The target is a bacterial DUF924 domain-containing protein. The site is a mostly helical surface, with adjoining loops, where hydrophobic and charged side chains lie close together.

Target sequence: MRDSKQDILHFWFSETEPVQWFQKNPDFDQSIRDRFRLAYTMARDGVCDHWASDADGCLALCLVLDQFPRNMFRDSAEAFATDAKALKTARLGIMRGFDQILPVIKRRFLYLPFEHSESMEDQNRAVELFATMRDDDPLGYEYALRHRDVIERFGRFPHRNAVLGRESTADELIYLSQPGAGF

The starting design is a 67-residue minibinder: SLADLTPEEVYELTMKEAEEQGQEEAAALIKARYDKYKAAGGENNPESKRALKFFLYSYYFRLLRNR

Computed backbone of the complex, before any changes:
Amino acid sequence: MRDSKQDILHFWFSETEPVQWFQKNPDFDQSIRDRFRLAYTMARDGVCDHWASDADGCLALCLVLDQFPRNMFRDSAEAFATDAKALKTARLGIMRGFDQILPVIKRRFLYLPFEHSESMEDQNRAVELFATMRDDDPLGYEYALRHRDVIERFGRFPHRNAVLGRESTADELIYLSQPGAGF
Amino acid sequence: SLADLTPEEVYELTMKEAEEQGQEEAAALIKARYDKYKAAGGENNPESKRALKFFLYSYYFRLLRNR
């Protein structure tokens, strides 16, 4: 159990090439399921909450609760099921100053849970957080603005409607028909 | 495969795309970040190498979506 958080960090920041963060790859997704499904289940169920006591553990917890479900559970509501817990973890980490000791390439994954929220308040916070890294990660700031624009316009992410069993409005259907919908 | 490219190859690929699209601001940022990587030791600095690859791939895929 103690080694799991370091295994998560080593996997994501040392074993994984950065290009893999931008591409859909079924084999990569399967490797995450094979190695980290148990860690995800334990994190979801609160067994790993003590990881949030330091910066590395807090980051690992956010990865397993926010990022890994998006790889493991594509096209499923389960991809989003632990977003609220990831966000709570991220808030705690920022309150404790853990983000400030992480390099930008790691720090962004502590901020992404805010960007993934369907709350306008959390979206505003995401934009503020990514603005602090704008010089090093200008596209991260651009994507934060784009996410906020969608929540401001629709109050939710329309690309999630189908898997969440939510009926899309006519305006959302127009948005979904355009290139770049769903980011 | 894109994962197998060297930092220099990723830079050249990304810069070529930015220039072909006339994205002058992106091209300037890409060059400035590559110069910073070289000044930090290039391939001899793994942390700087990963940061560069992250930055370059983020722009490369952003530019491809413009097509």

Every structure here, and every gain, loss or tie, is a computational estimate rather than a measurement. Each variant is built on the baseline, the best design so far, and compared with it.

Problem: Binder A3 touches target E17, and binder F55 touches target P138. What comes of A to P at position 3 together with F to Y at position 55?

Solution: A predicted loss, so neither change stays. P3 adds target V19 to its contacts and Y55 still meets P138. These contacts don't explain the loss, and either change could be responsible.

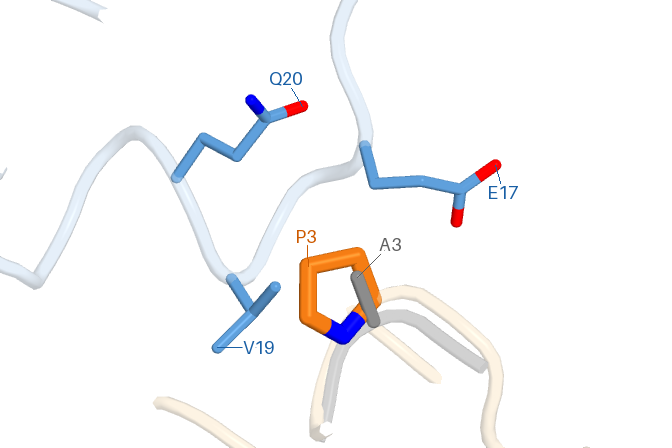
A to P at position 3, with the old side chain gray, the new one orange, and target E17, V19 and Q20 blue. Throughout, dashed lines are the polar contacts of just the one model drawn; only those that persist from model to model count as bonds in the text.

Problem: Binder R62 touches target L139 and forms a salt bridge with E142, but sits near the target's positive R146. How does R to Y at position 62 fare?

Solution: The prediction is essentially unchanged, and R62 stays. Tyrosine rests against target L139 and R146, while binder Y59 loses target P138. Removing the repulsion may roughly offset losing the salt bridge.

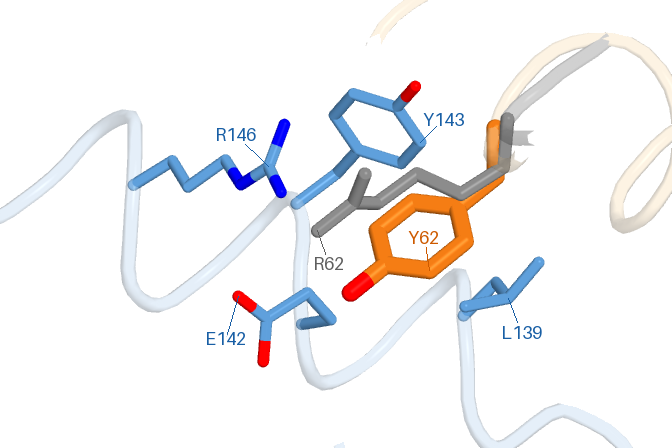
R to Y at position 62, beside target L139, E142, Y143 and R146.

Problem: Binder Y57, on helix 3, lies against target P18, V19 and F22. What does Y to F at position 57 do?

Solution: It brings a predicted gain, and F57 joins the baseline. The ring keeps V19 and F22. Shedding the hydroxyl may suit this nonpolar patch in the present setting, though no new contact explains the gain.

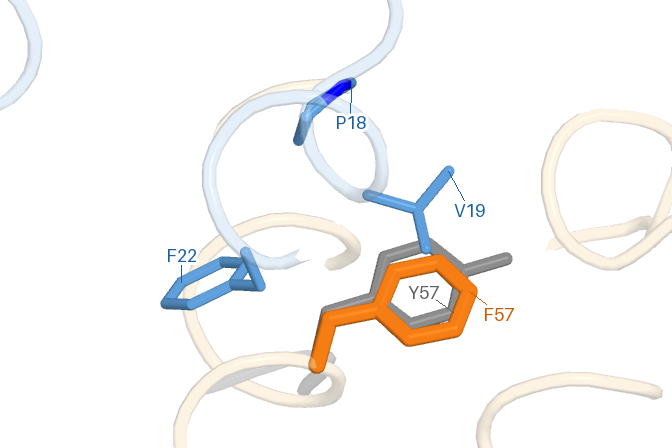
Y to F at position 57, with target P18, V19 and F22.

Problem: Binder R33, on helix 2, hydrogen bonds to the backbone of target D136. What about R to Y at position 33?

Solution: The variant shows a predicted loss and is dropped. Tyrosine keeps the hydrogen bond and adds target P138, but contacts shift elsewhere, and binder K53 loses its salt bridge to target E17. This acidic stretch of the target may prefer a positive neighbour.

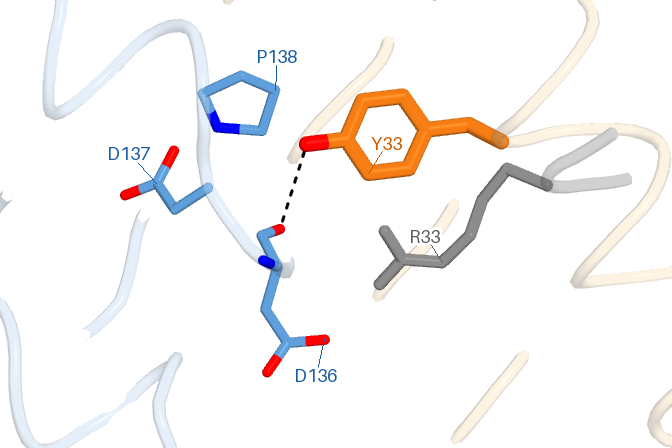
R to Y at position 33, near target D136, D137 and P138.

Problem: Starting from the same bond between binder R33 and target D136, what follows from R to D at position 33?

Solution: A large predicted loss, so R33 remains. Aspartate makes no lasting contact with the target. It is short, cannot donate the hydrogen bond, and is probably repelled by the nearby target aspartates.

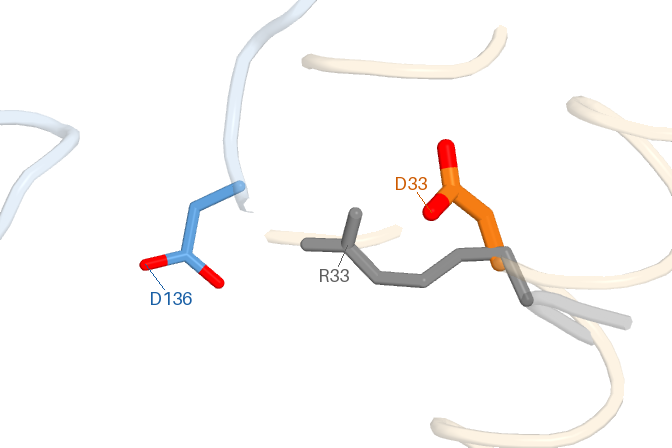
R to D at position 33, with target D136.

Problem: Binder F54, on helix 3, sits among target W21, F22, I105, R108 and D137. What happens with F to E at position 54?

Solution: The predicted loss is large, and the change is discarded. The binder can no longer be placed reliably on the target. Burying a charge in a largely hydrophobic pocket is the likely cost.

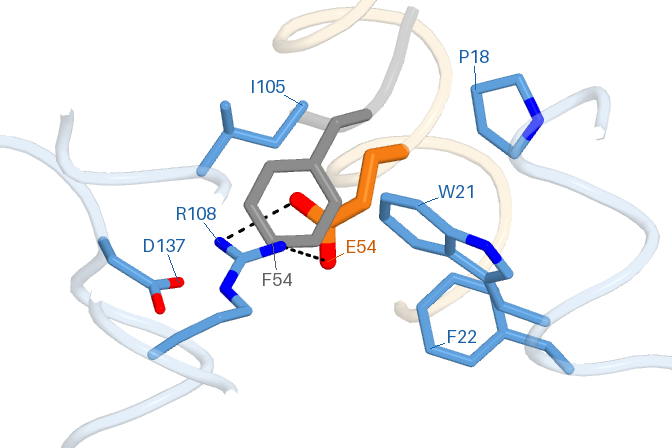
F to E at position 54, with target P18, W21, F22, I105, R108 and D137.

Problem: In the binder's opening loop, L2 touches target V19 and A3 touches target E17. How do L to D at position 2 and A to V at position 3 fare together?

Solution: They give a predicted loss, and the baseline stands. D2 keeps V19 and hydrogen bonds to target Q23, while V3 reaches target E17, V19 and Q20. Placing a charge beside nonpolar V19 may outweigh the added contacts, but the two effects cannot be separated.

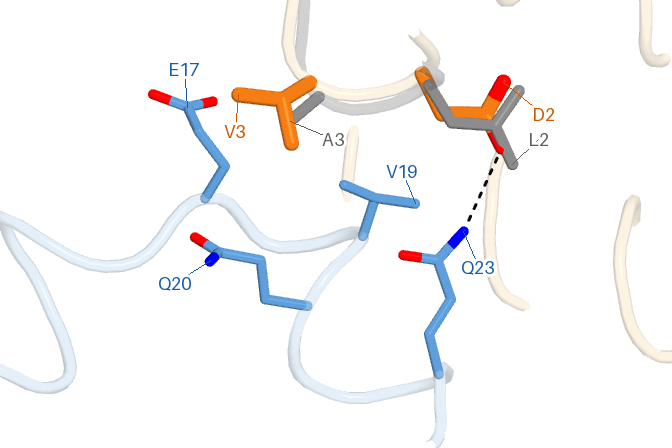
L to D at position 2 and A to V at position 3, near target E17, V19, Q20 and Q23.

Problem: Binder F61, on helix 3, spans target V19, F22 and Q23. What is the effect of F to I at position 61?

Solution: A loss is predicted, so F61 stays. Isoleucine reaches only F22, and binder F57 loses its own contact with that residue. The broad ring probably covers this surface better than a compact, branched side chain.

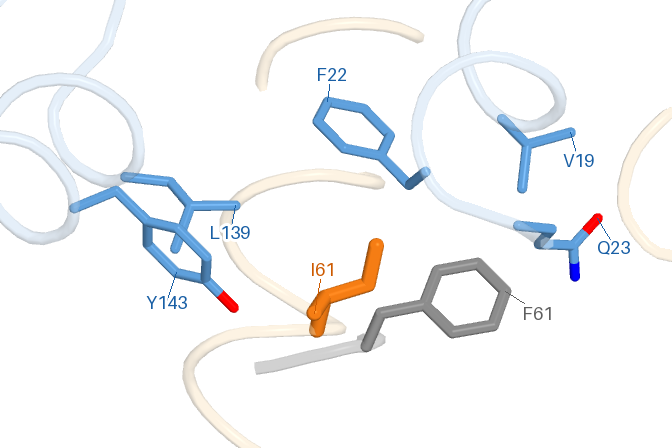
F to I at position 61, with target V19, F22, Q23, L139 and Y143.

Problem: Binder F54 contacts target W21, F22, I105, R108 and D137. Where does F to V at position 54 lead?

Solution: To a predicted gain, and V54 is carried forward. Valine nestles against target P18, W21, F22 and I105, clear of charged R108 and D137. Binder F57 also picks up target P18, and binder L29 meets target P138. A smaller hydrophobic group may let the helices settle more comfortably.

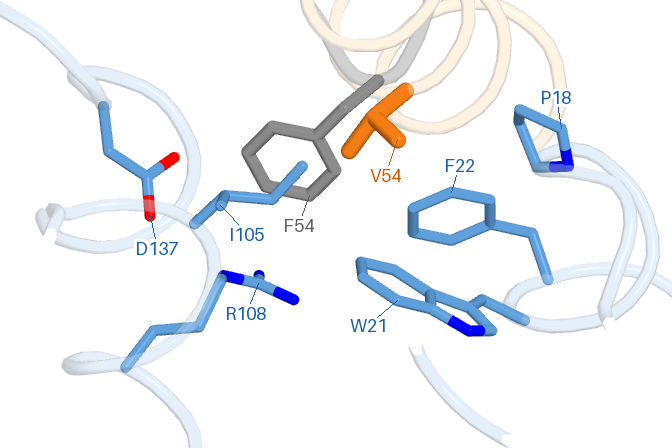
F to V at position 54, among target P18, W21, F22, I105, R108 and D137.

Problem: Binder R65, near the end of helix 3, leans on target F183 and hydrogen bonds to its backbone. What does R to W at position 65 bring?

Solution: A large predicted loss, which leaves the baseline as it is. Tryptophan touches target G180 and F183 without the hydrogen bond, and binder L29 loses target P138. This edge of the site seems to favor a flexible, polar partner over a bulky ring.

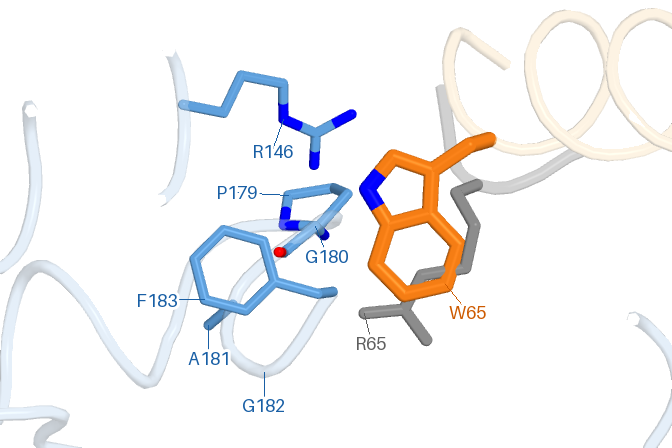
R to W at position 65, beside target R146 and the stretch from P179 to F183.

Problem: Binder F57 now covers target P18, V19 and F22. How does the design respond to F to R at position 57?

Solution: It suffers a large predicted loss, and F57 is retained. The binder docks differently, with arginine against target F22 and Y143. The nonpolar patch probably accommodates a charge poorly.

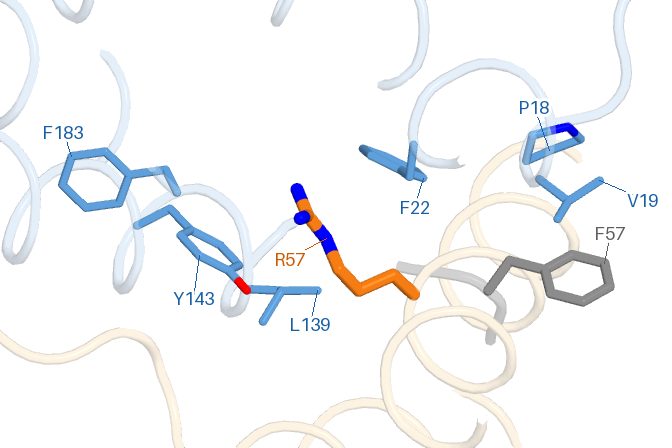
F to R at position 57, with target P18, V19, F22 and Y143.

Problem: Binder S58 touches target F22, while binder R65 holds on to target F183. What results from S to A at position 58 plus R to E at position 65?

Solution: The pair yields a predicted gain, and both enter the baseline. A58 still touches F22. E65 forms a salt bridge with target R146 and hydrogen bonds to target Y143 and the G180 backbone. Glutamate plausibly complements the positive charge, while alanine suits both a helix and a nonpolar neighbour. Neither is tested alone, so the credit can't be assigned.

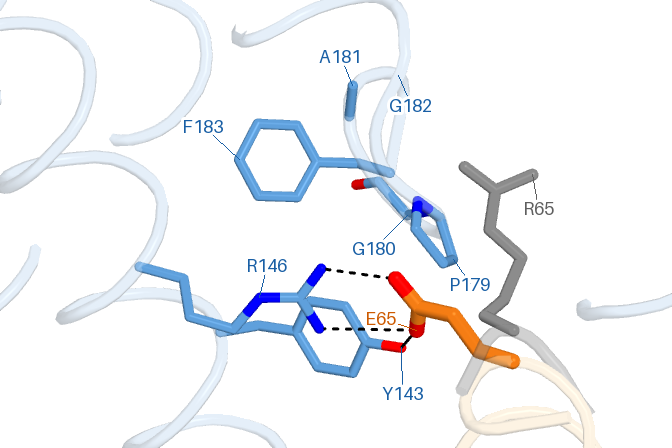
R to E at position 65, near target Y143, R146, G180 and F183.

Problem: Binder Y59, on helix 3, rests on target L139. What happens after Y to E at position 59?

Solution: The result is a large predicted loss, so Y59 stays. Glutamate still touches L139, and the contacts alone say little about why. A carboxylate is probably a poor partner for leucine, especially with acidic target residues nearby.

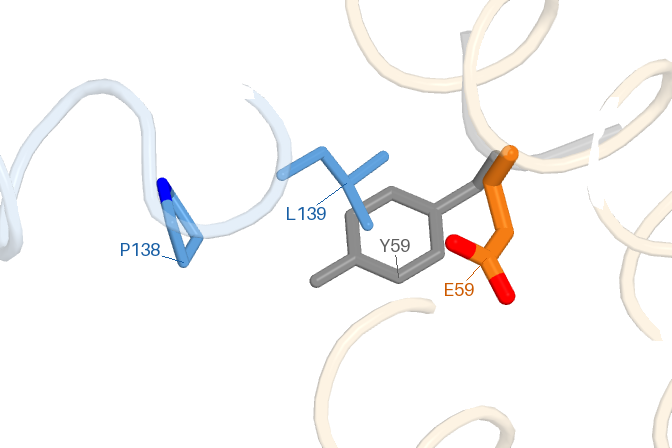
Y to E at position 59, with target P138 and L139.

Problem: Binder F57 lies against target P18, V19 and F22. With V54, A58 and E65 now in the binder, what does F to Y at position 57 do?

Solution: The prediction is about level, and the baseline keeps F57. Tyrosine touches the same residues, though binder E65 loses its hydrogen bond to target Y143. Phenylalanine's earlier advantage apparently depends on the surrounding design.

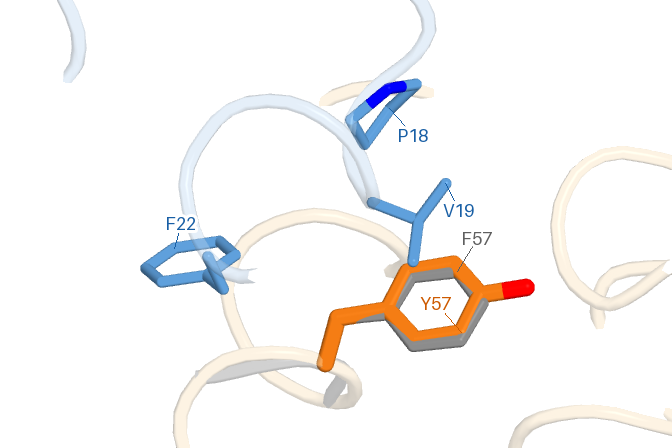
F to Y at position 57, beside target P18, V19 and F22.

Problem: Binder V54 meets target P18, W21, F22 and I105. How does V to L at position 54 compare?

Solution: It comes out as a predicted loss, and V54 remains. Leucine keeps P18 and W21 but loses F22 and I105. Both side chains are hydrophobic, so shape is the likely difference.

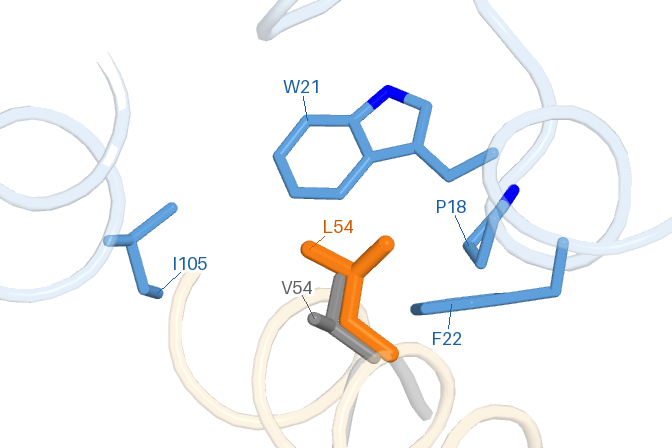
V to L at position 54, with target P18, W21, F22 and I105.

The best design overall carries F to V at position 54, Y to F at position 57, S to A at position 58 and R to E at position 65. It shows a large predicted gain over the start, and its interface is modelled with confidence.

Final sequence: SLADLTPEEVYELTMKEAEEQGQEEAAALIKARYDKYKAAGGENNPESKRALKVFLFAYYFRLLENR

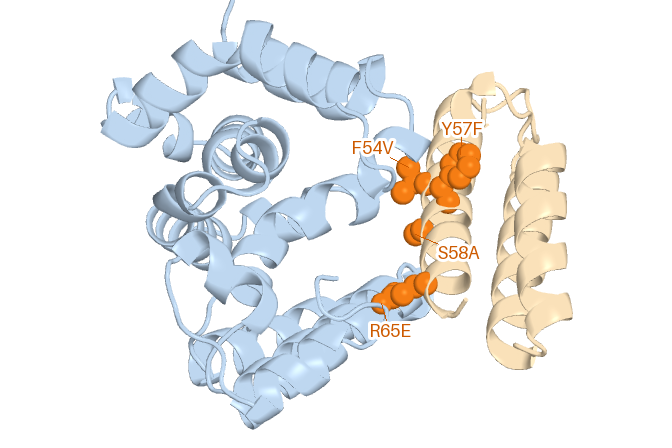
The whole final complex, with the target pale blue, the binder pale orange and the side chains that differ from the start as orange spheres.

The predictions favor a binder whose helix 3 lays a nonpolar face across target P18, V19, W21 and F22. On that face, compact valine does best of the residues tried at position 54, and aromatic rings suit positions 57 and 61. Binder Y59 extends the packing to target L139.

Around this core, they favor arginine at binder position 33, reaching the backbone of target D136, and the combination of alanine at 58 with glutamate at 65, which faces target R146. Binder position 62 accepts either arginine or tyrosine. The changes to avoid are an acid at 33, 54 or 59, arginine at 57 and tryptophan at 65. Extra contacts alone are a poor guide here, and matching the local shape and charge appears to matter more.